Designing a minibinder against HPr

The binder covers a mostly helical surface of HPr, a phosphocarrier protein from Bacillota. This surface offers two positively charged arginines, a loop histidine and a nonpolar patch of isoleucine, methionine and leucine. The binder has 65 residues and meets it with two helices joined by a loop.

Target sequence: MRNLEVELKNETGLHARPASLFIRESSKYTSDIVVIKDDTEYNGKSIMGILSMGATQGDNLTIRIEGDDENEAYEGLKNLFENDLK

Starting binder sequence: SLEEALEDLELFRSDRRILREGLRAVRRSRLPEETRAELERRLLKAIADTSVEIEEAKRAAAAAQ

Computed backbone of the complex, before any changes:
Amino acid sequence: MRNLEVELKNETGLHARPASLFIRESSKYTSDIVVIKDDTEYNGKSIMGILSMGATQGDNLTIRIEGDDENEAYEGLKNLFENDLK
Amino acid sequence: SLEEALEDLELFRSDRRILREGLRAVRRSRLPEETRAELERRLLKAIADTSVEIEEAKRAAAAAQ
């Protein structure tokens, strides 16, 4: 199990287009991916889950990753937040 | 390069597909009307923007051939 801690720095947060980028990345992996915001869990492979979460700039998220490819998923999502959603 | 243009096109098409799936899910949801309307507006704008990117990537691929 891996936990990735992120702070959303992009102006639009995880709305619409950033959400689609997140779903595309998370869907590459067989690991379970759960996004936690304010102690509420959201399915990290569900576009509806991510959109309903309503994460905005400045929010802190924990991404819980668990499965056979969890290390690859962790690095891929870390890179996404550092490079593609900044 | 042609390879880079084709990779971009594939990524943009994948993004648009995900956004369209999200739009269908929002329309079928039991979310409050105001929330559903706002999400629909954002999704439609993102789909339109991605569609422009797809057309631009198609032109880049054609120019690289």
């Amino acid at each position: 199990m891996r936990n990735l801690e992120v702070e959303l720095k992009n102006e639009t947060g995880l709305h619409a287009r950033p959400a689609s980028l997140f779903i595309r990345e998370s869907s590459k992996y067989t690991s379970d991916i759960v996004v936690i915001k304010d102690d509420t869990e959201y399915n990290g492979k569900s576009i509806m889950g991510i959109l309903s979460m309503g994460a905005t700039q400045g929010d802190n998220l924990t991404i819980r990753i668990e499965g056979d490819d969890e290390n690859e998923a962790y690095e891929g999502l870390k890179n996404l937040f550092e490079n593609d959603l900044k | 390069s042609l390879e880079e243009a084709l990779e971009d096109l594939e990524l943009f098409r994948s993004d648009r597909r995900i956004l369209r799936e999200g739009l269908r899910a929002v329309r079928r949801s039991r979310l409050p009307e105001e929330t559903r309307a706002e999400l629909e507006r954002r999704l439609l704008k993102a789909i339109a923007d991605t569609s422009v990117e797809i057309e631009e990537a198609k032109r880049a691929a054609a120019a690289a051939q």

All structures and outcomes here are computed predictions, and nothing has been measured. Each step mutates the template, meaning the best binder so far, and is judged against it. Residues of HPr are marked as the target's, and all others belong to the binder.

Step 1. Leu43, in helix 2, rests against target Leu51. Is predicted binding enhanced by Leu43Trp? Result: No, it is greatly diminished. The variant has no reliable placement on the target, perhaps because the bulky indole cannot fit where leucine does. The starting design remains the template.

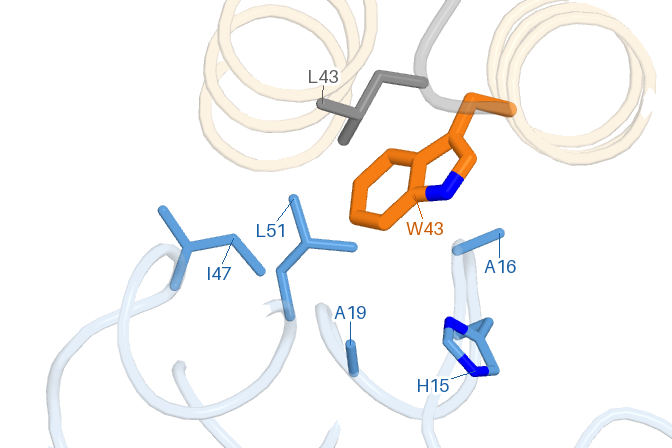
Leu43Trp is shown with the old side chain in gray, the new one in orange, and target His15, Ala16, Ala19, Ile47 and Leu51 in blue. Throughout, dashed lines are the polar contacts of just the one model drawn; the description keeps to bonds found in a majority of the models.

Step 2. Glu10, in helix 1, has no consistent contact with the target. Does Glu10Arg disrupt the modelled association? Result: No, association is predicted to be promoted, and this variant becomes the template. Arg10 makes no consistent contact either, although Leu19 now meets target Arg17. The contacts offer no direct explanation, so the benefit may be indirect.

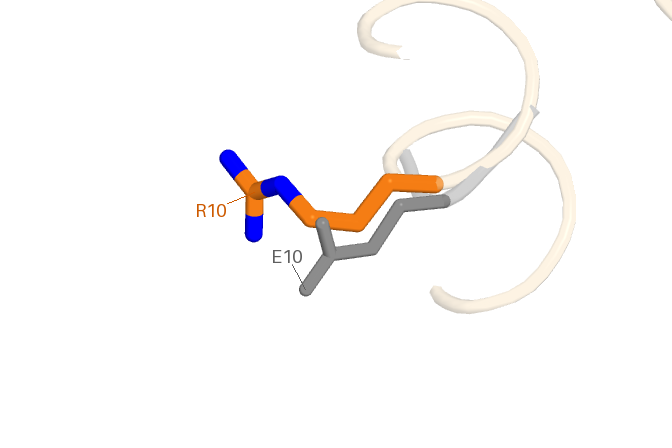
Glu10Arg is shown with no target residue near enough to draw.

Step 3. Arg42, in helix 2, lies against target His15 and hydrogen-bonds to it. How does Arg42Lys change predicted affinity? Result: It probably lowers it, so Arg42 stays. Lysine only grazes target His15 and Ala16, and Leu19 loses target Arg17. Since both side chains are positive, shape and hydrogen-bond geometry seem to matter more than charge here.

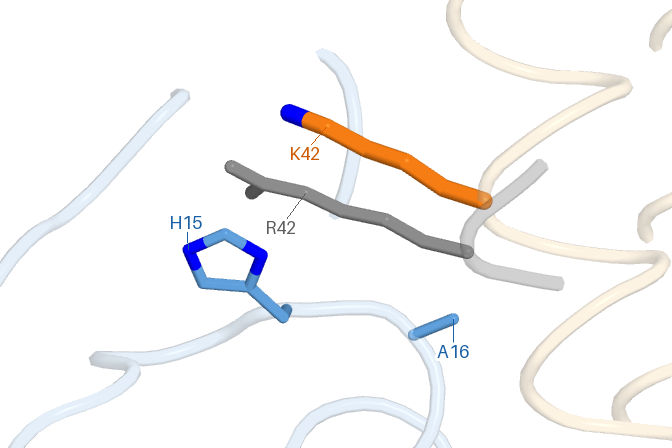
Arg42Lys is shown beside target His15 and Ala16.

Step 4. Leu19, in helix 1, sits against target Ala16, Arg17 and Ser20. Is computed binding enhanced by Leu19Gln? Result: No, it is sharply diminished, and leucine is retained. No dependable bound arrangement emerges. A polar amide is probably costly to bury where leucine covers the target helix.

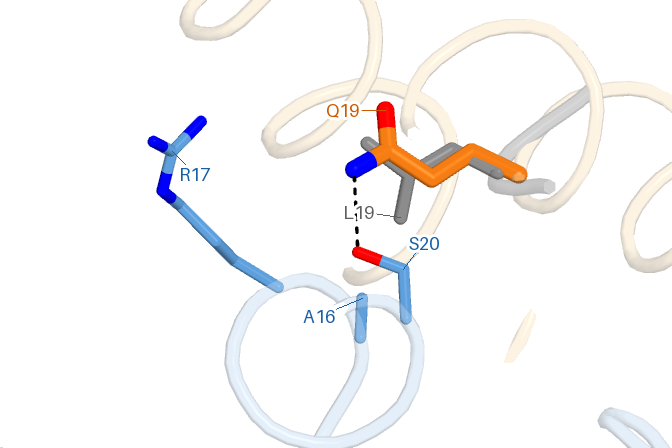
Leu19Gln is shown with target Ala16, Arg17 and Ser20.

Step 5. Glu21, in helix 1, only brushes target Ile47. Does Glu21Asp disrupt the predicted association? Result: Yes, it is disrupted, and the template stands. Asp21 makes the same faint contact, so the interface does not explain the loss. Aspartate's lower tendency to form helices may contribute.

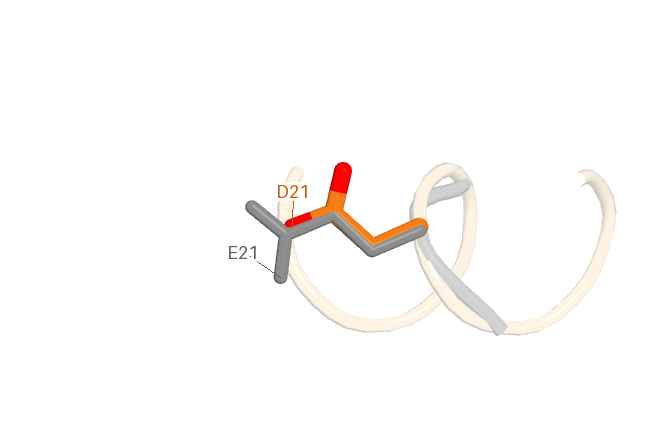
Glu21Asp is shown with no target residue within drawing range.

Step 6. In helix 1, Leu11 contacts target Arg24, Glu21 brushes target Ile47 and Ala25 meets target Met48. In helix 2, Glu53 forms a salt bridge with target Arg17. How do Leu11Ser, Glu21Asp, Ala25Leu and Glu53Tyr together change predicted affinity? Result: They probably lower it greatly, and none is kept. The binder's position becomes uncertain. Losing the salt bridge or crowding target Met48 could be responsible, but the effects cannot be separated.

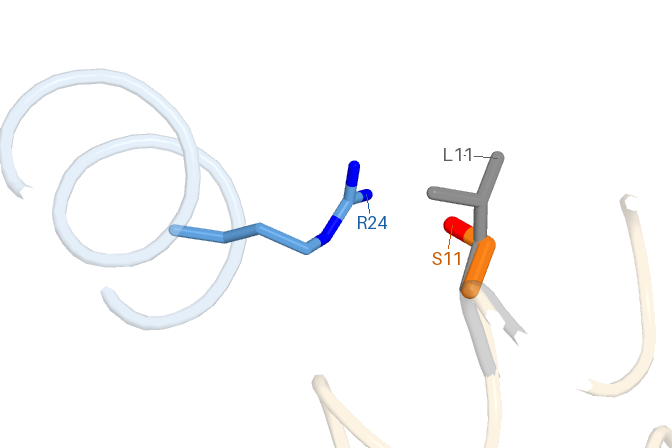
Leu11Ser is shown near target Arg24, with the variant overlaid on the template's pose.

Step 7. Thr50, in helix 2, presses against target Arg17 and hydrogen-bonds to it. Is predicted binding enhanced by Thr50Asp? Result: No, it is greatly diminished, so Thr50 stays. No convincing complex is modelled. An acid beside arginine looks attractive, but aspartate may miss threonine's close fit or repel the nearby Asp49 and Glu53.

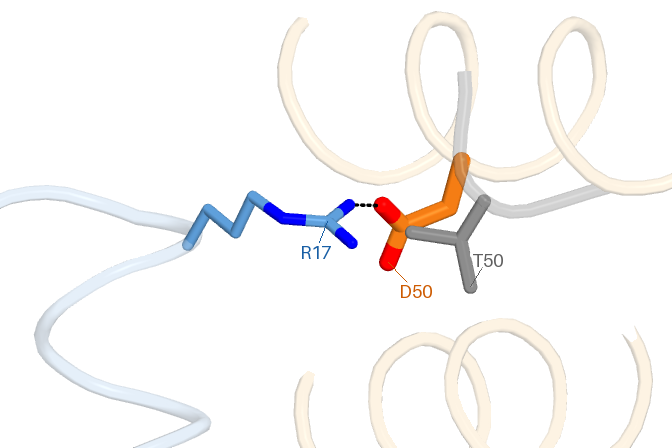
Thr50Asp is shown beside target Arg17.

Step 8. Asp15, in helix 1, forms salt bridges with target Arg17 and Arg24. Does Asp15Asn disrupt the modelled association? Result: Yes, severely, and Asp15 is retained. The binder can no longer be placed with confidence. Asparagine is similar in size but neutral, which suggests that the negative charge anchors the two arginines.

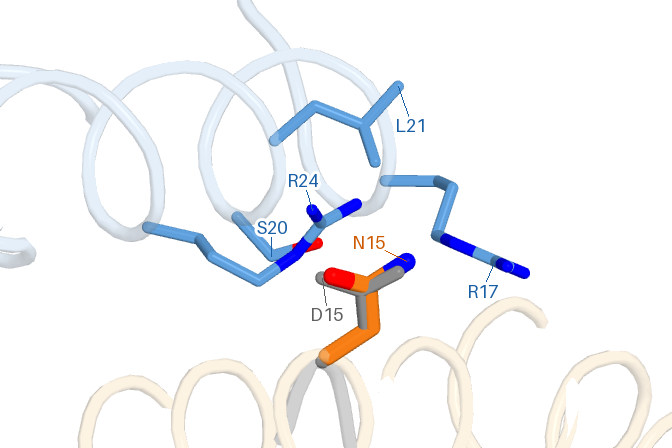
Asp15Asn is overlaid on the template's pose, with target Arg17, Ser20, Leu21 and Arg24.

Step 9. Glu21 still lies at the fringe of the interface, grazing target Ile47. How does Glu21Gln change computed affinity? Result: It probably lowers it, and the template is unchanged. Gln21 grazes the same residue, leaving the loss unexplained by contacts. Neither keeping glutamate's charge, as in step 5, nor keeping its length is enough in this template.

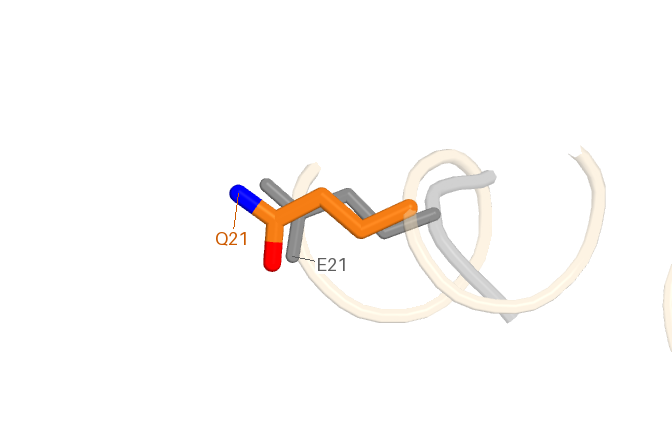
Glu21Gln is shown with no target residue close enough to appear.

Step 10. Ile18, in helix 1, nestles among target Ser20, Ile23, Arg24 and Ile47, while Leu31, in the loop, meets target Met48. Arg42 hydrogen-bonds to target His15, and Glu53 pairs with target Arg17. Is predicted binding enhanced by combining Ile18Val, Leu31Phe, Arg42Glu and Glu53Pro? Result: No, it is greatly diminished, and all four are dropped. No trustworthy placement remains. Proline removes a salt bridge and may distort helix 2, while valine fills less space, but no single mutation can be blamed.

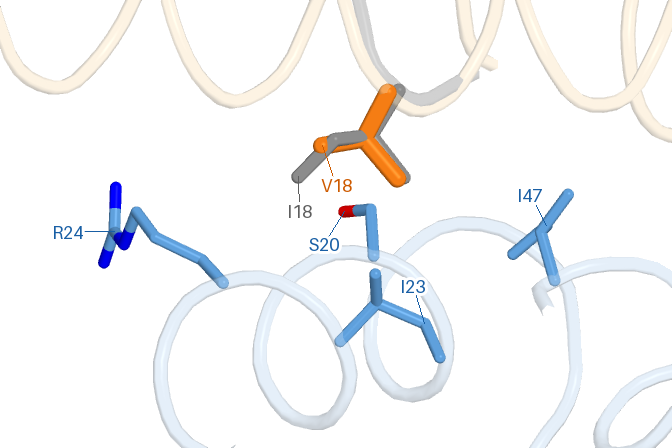
Ile18Val is shown among target Ser20, Ile23, Arg24 and Ile47.

Step 11. Arg42 still leans on target His15 and shares a hydrogen bond with it. Does Arg42Gln disrupt the predicted association? Result: No, it is promoted, and Gln42 joins Arg10 in the template. Glutamine stays against target His15 but hydrogen-bonds to the backbone of target Ala16. Its amide may suit the start of this target helix better than either arginine or lysine does.

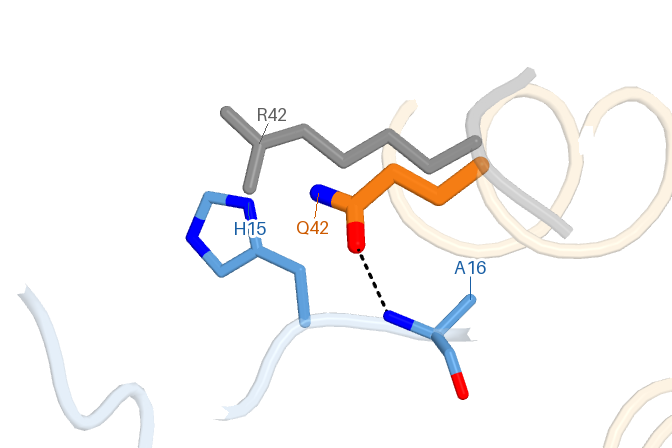
Arg42Gln is shown with target His15 and Ala16.

Step 12. Gly22, in helix 1, makes only glancing contact with target Ile47. How does Gly22Val change predicted affinity? Result: It probably lowers it steeply, so glycine stays. The variant finds no well-defined position on the target. Having no side chain likely lets the helix approach closely, whereas branched valine would push it away.

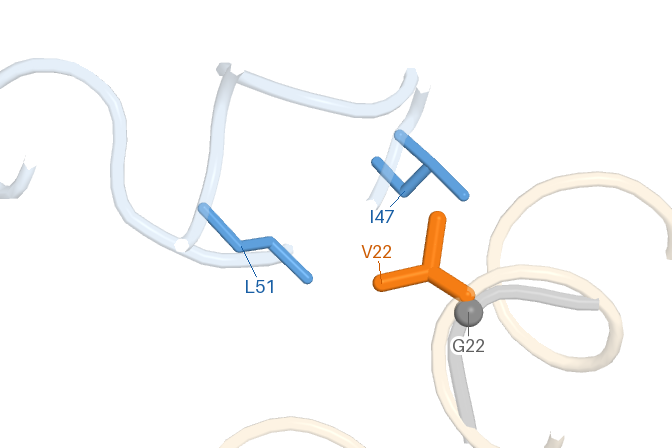
Gly22Val is overlaid on the template's pose, near target Ile47 and Leu51.

Step 13. Glu53 holds its salt bridge to target Arg17. Is modelled binding enhanced by Glu53Leu? Result: No, it is greatly diminished, and Glu53 remains. Leucine scarcely reaches target Arg17, and Leu19 loses contact with that arginine, although Ala46 gains target Ala16. The missing charge pair is the likely cause.

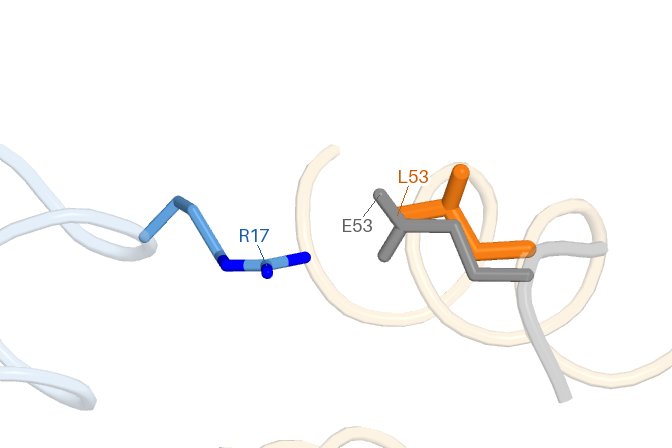
Glu53Leu is shown beside target Arg17.

Step 14. Does Glu53Met, replacing the same salt-bridge partner of target Arg17, disrupt the predicted association? Result: Yes, it is disrupted, though less than with leucine, and the template stands. Methionine lies along target Arg17 and Ala46 gains target Ala16, but Leu19 loses target Arg17 and Leu43 loses target Ala16. A flexible nonpolar chain seems to replace only part of what the salt bridge provides.

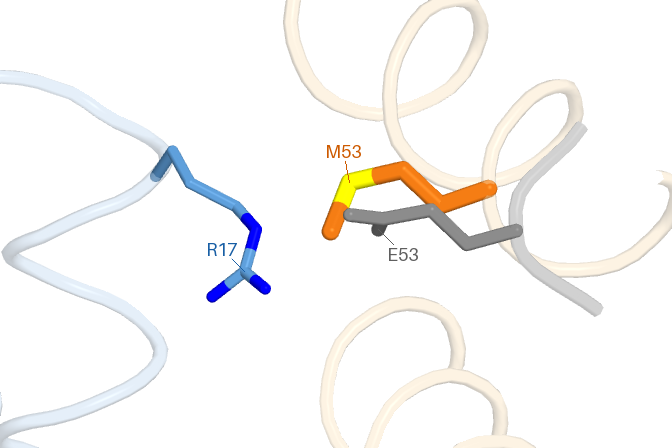
Glu53Met is shown next to target Arg17.

Step 15. Leu31, in the loop, rests on target Met48. How does Leu31Glu change predicted affinity? Result: It probably leaves it about unchanged, and Leu31 stays. Glutamate also contacts target Met48, possibly using its methylene groups while its charge faces solvent.

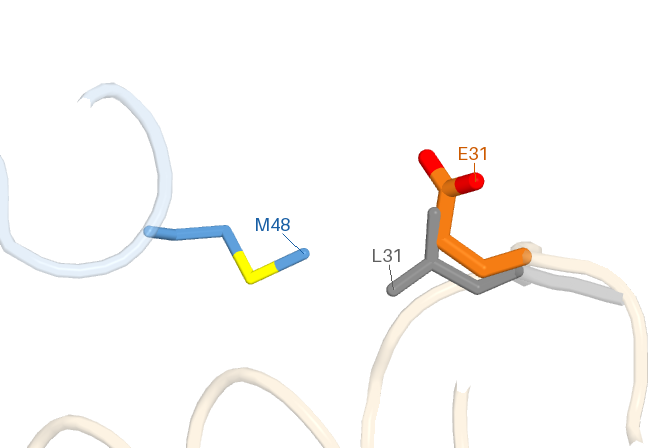
Leu31Glu is shown with target Met48.

Step 16. Ser29, also in the loop, just skims target Met48. Is computed binding enhanced by Ser29Thr? Result: No, it is essentially unaltered, and the mutation is not adopted. Threonine makes fuller contact with target Met48, but Leu31 loses that residue and Ile18 loses target Ile47. The gain and losses may cancel.

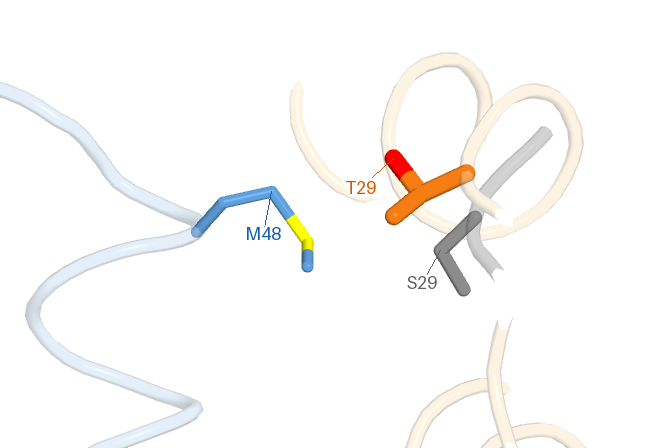
Ser29Thr is shown beside target Met48.

Step 17. Leu39, in helix 2, hardly reaches target Leu51. Does Leu39Phe disrupt the predicted association? Result: No, it is promoted, and Phe39 enters the template. The ring settles against target Leu51 and Ser52. It probably fills spare room, outweighing the contacts lost between Ile18 and target Ile47 and between Leu19 and target Arg17.

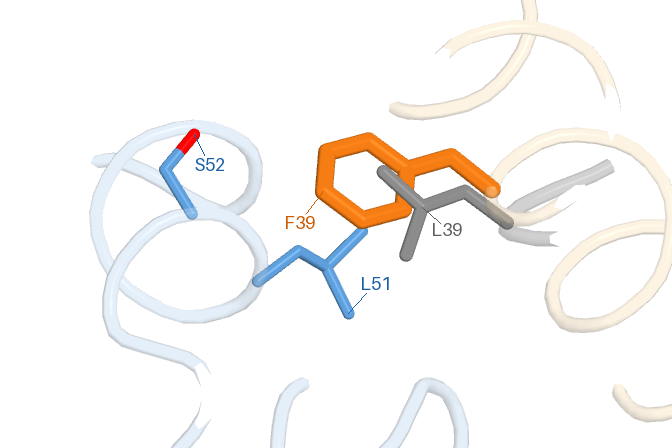
Leu39Phe is shown with target Leu51 and Ser52.

Step 18. In helix 1, Leu11 contacts target Arg24 and Ser14 grazes it. Glu21 now has no consistent target contact, nor does Asp49 in helix 2. How do Leu11Asn, Ser14Ile, Glu21Asp and Asp49Gln together change predicted affinity? Result: They probably raise it, and all four are kept. Asn11 and Ile14 both lie against target Arg24, Gln49 brushes target Arg17, and Asp21 has no steady partner. Asp15 also fits more closely against both target arginines. Better enclosure of these arginines may explain the gain, but no mutation can be credited individually, and Glu21Asp alone is unfavorable in step 5.

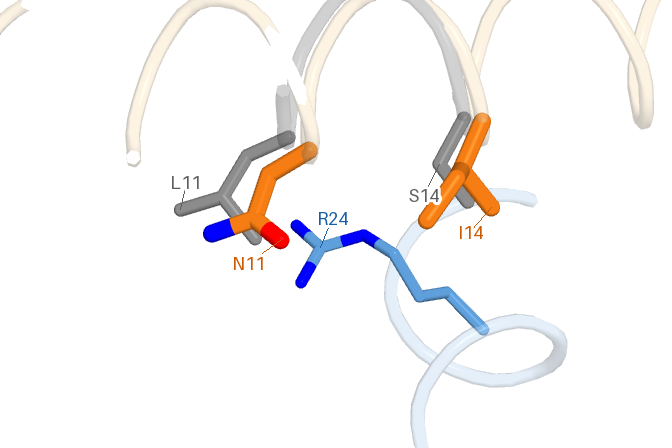
Leu11Asn and Ser14Ile are shown beside target Arg24.

The best design is the one from step 18, which is predicted to bind far better than the starting design and has a confidently modelled interface. It carries Glu10Arg, Leu11Asn, Ser14Ile, Glu21Asp, Leu39Phe, Arg42Gln and Asp49Gln.

Final binder sequence: SLEEALEDLRNFRIDRRILRDGLRAVRRSRLPEETRAEFERQLLKAIAQTSVEIEEAKRAAAAAQ

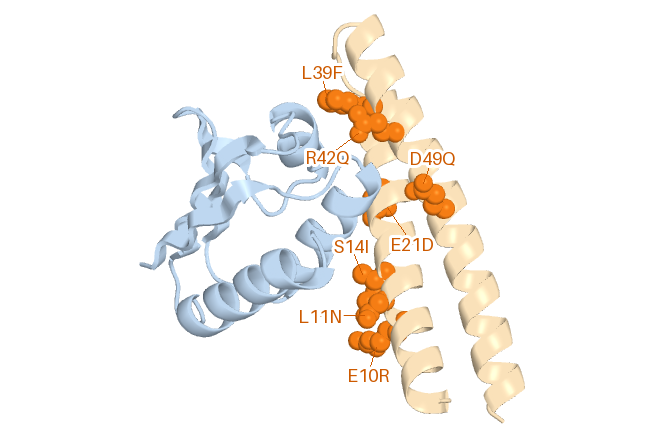
The final complex is shown with the target in pale blue, the binder in pale orange and the side chains that differ from the start as orange spheres.

Against this target, the predictions favor precisely placed polar partners for the arginines: Asp15 bridging target Arg17 and Arg24, Glu53 pairing with target Arg17, and neutral Thr50 hydrogen-bonding to it. At binder position 42 they prefer glutamine, which reaches target His15 and the backbone of target Ala16.

They also favor nonpolar side chains sized to the available space. Ile14, Ile18 and Leu19 cover the target helix from Ala16 to Arg24, with Ala46 alongside. Ala25, Val26 and Leu31 surround target Met48, while Phe39 and Leu43 meet target Leu51. Loop positions 29 and 31 tolerate the single mutations tried without benefiting. The predictions argue against removing the charge at binder position 15 or 53, adding an acid at 50, making 19 polar, or forcing bulk into 22 or 43.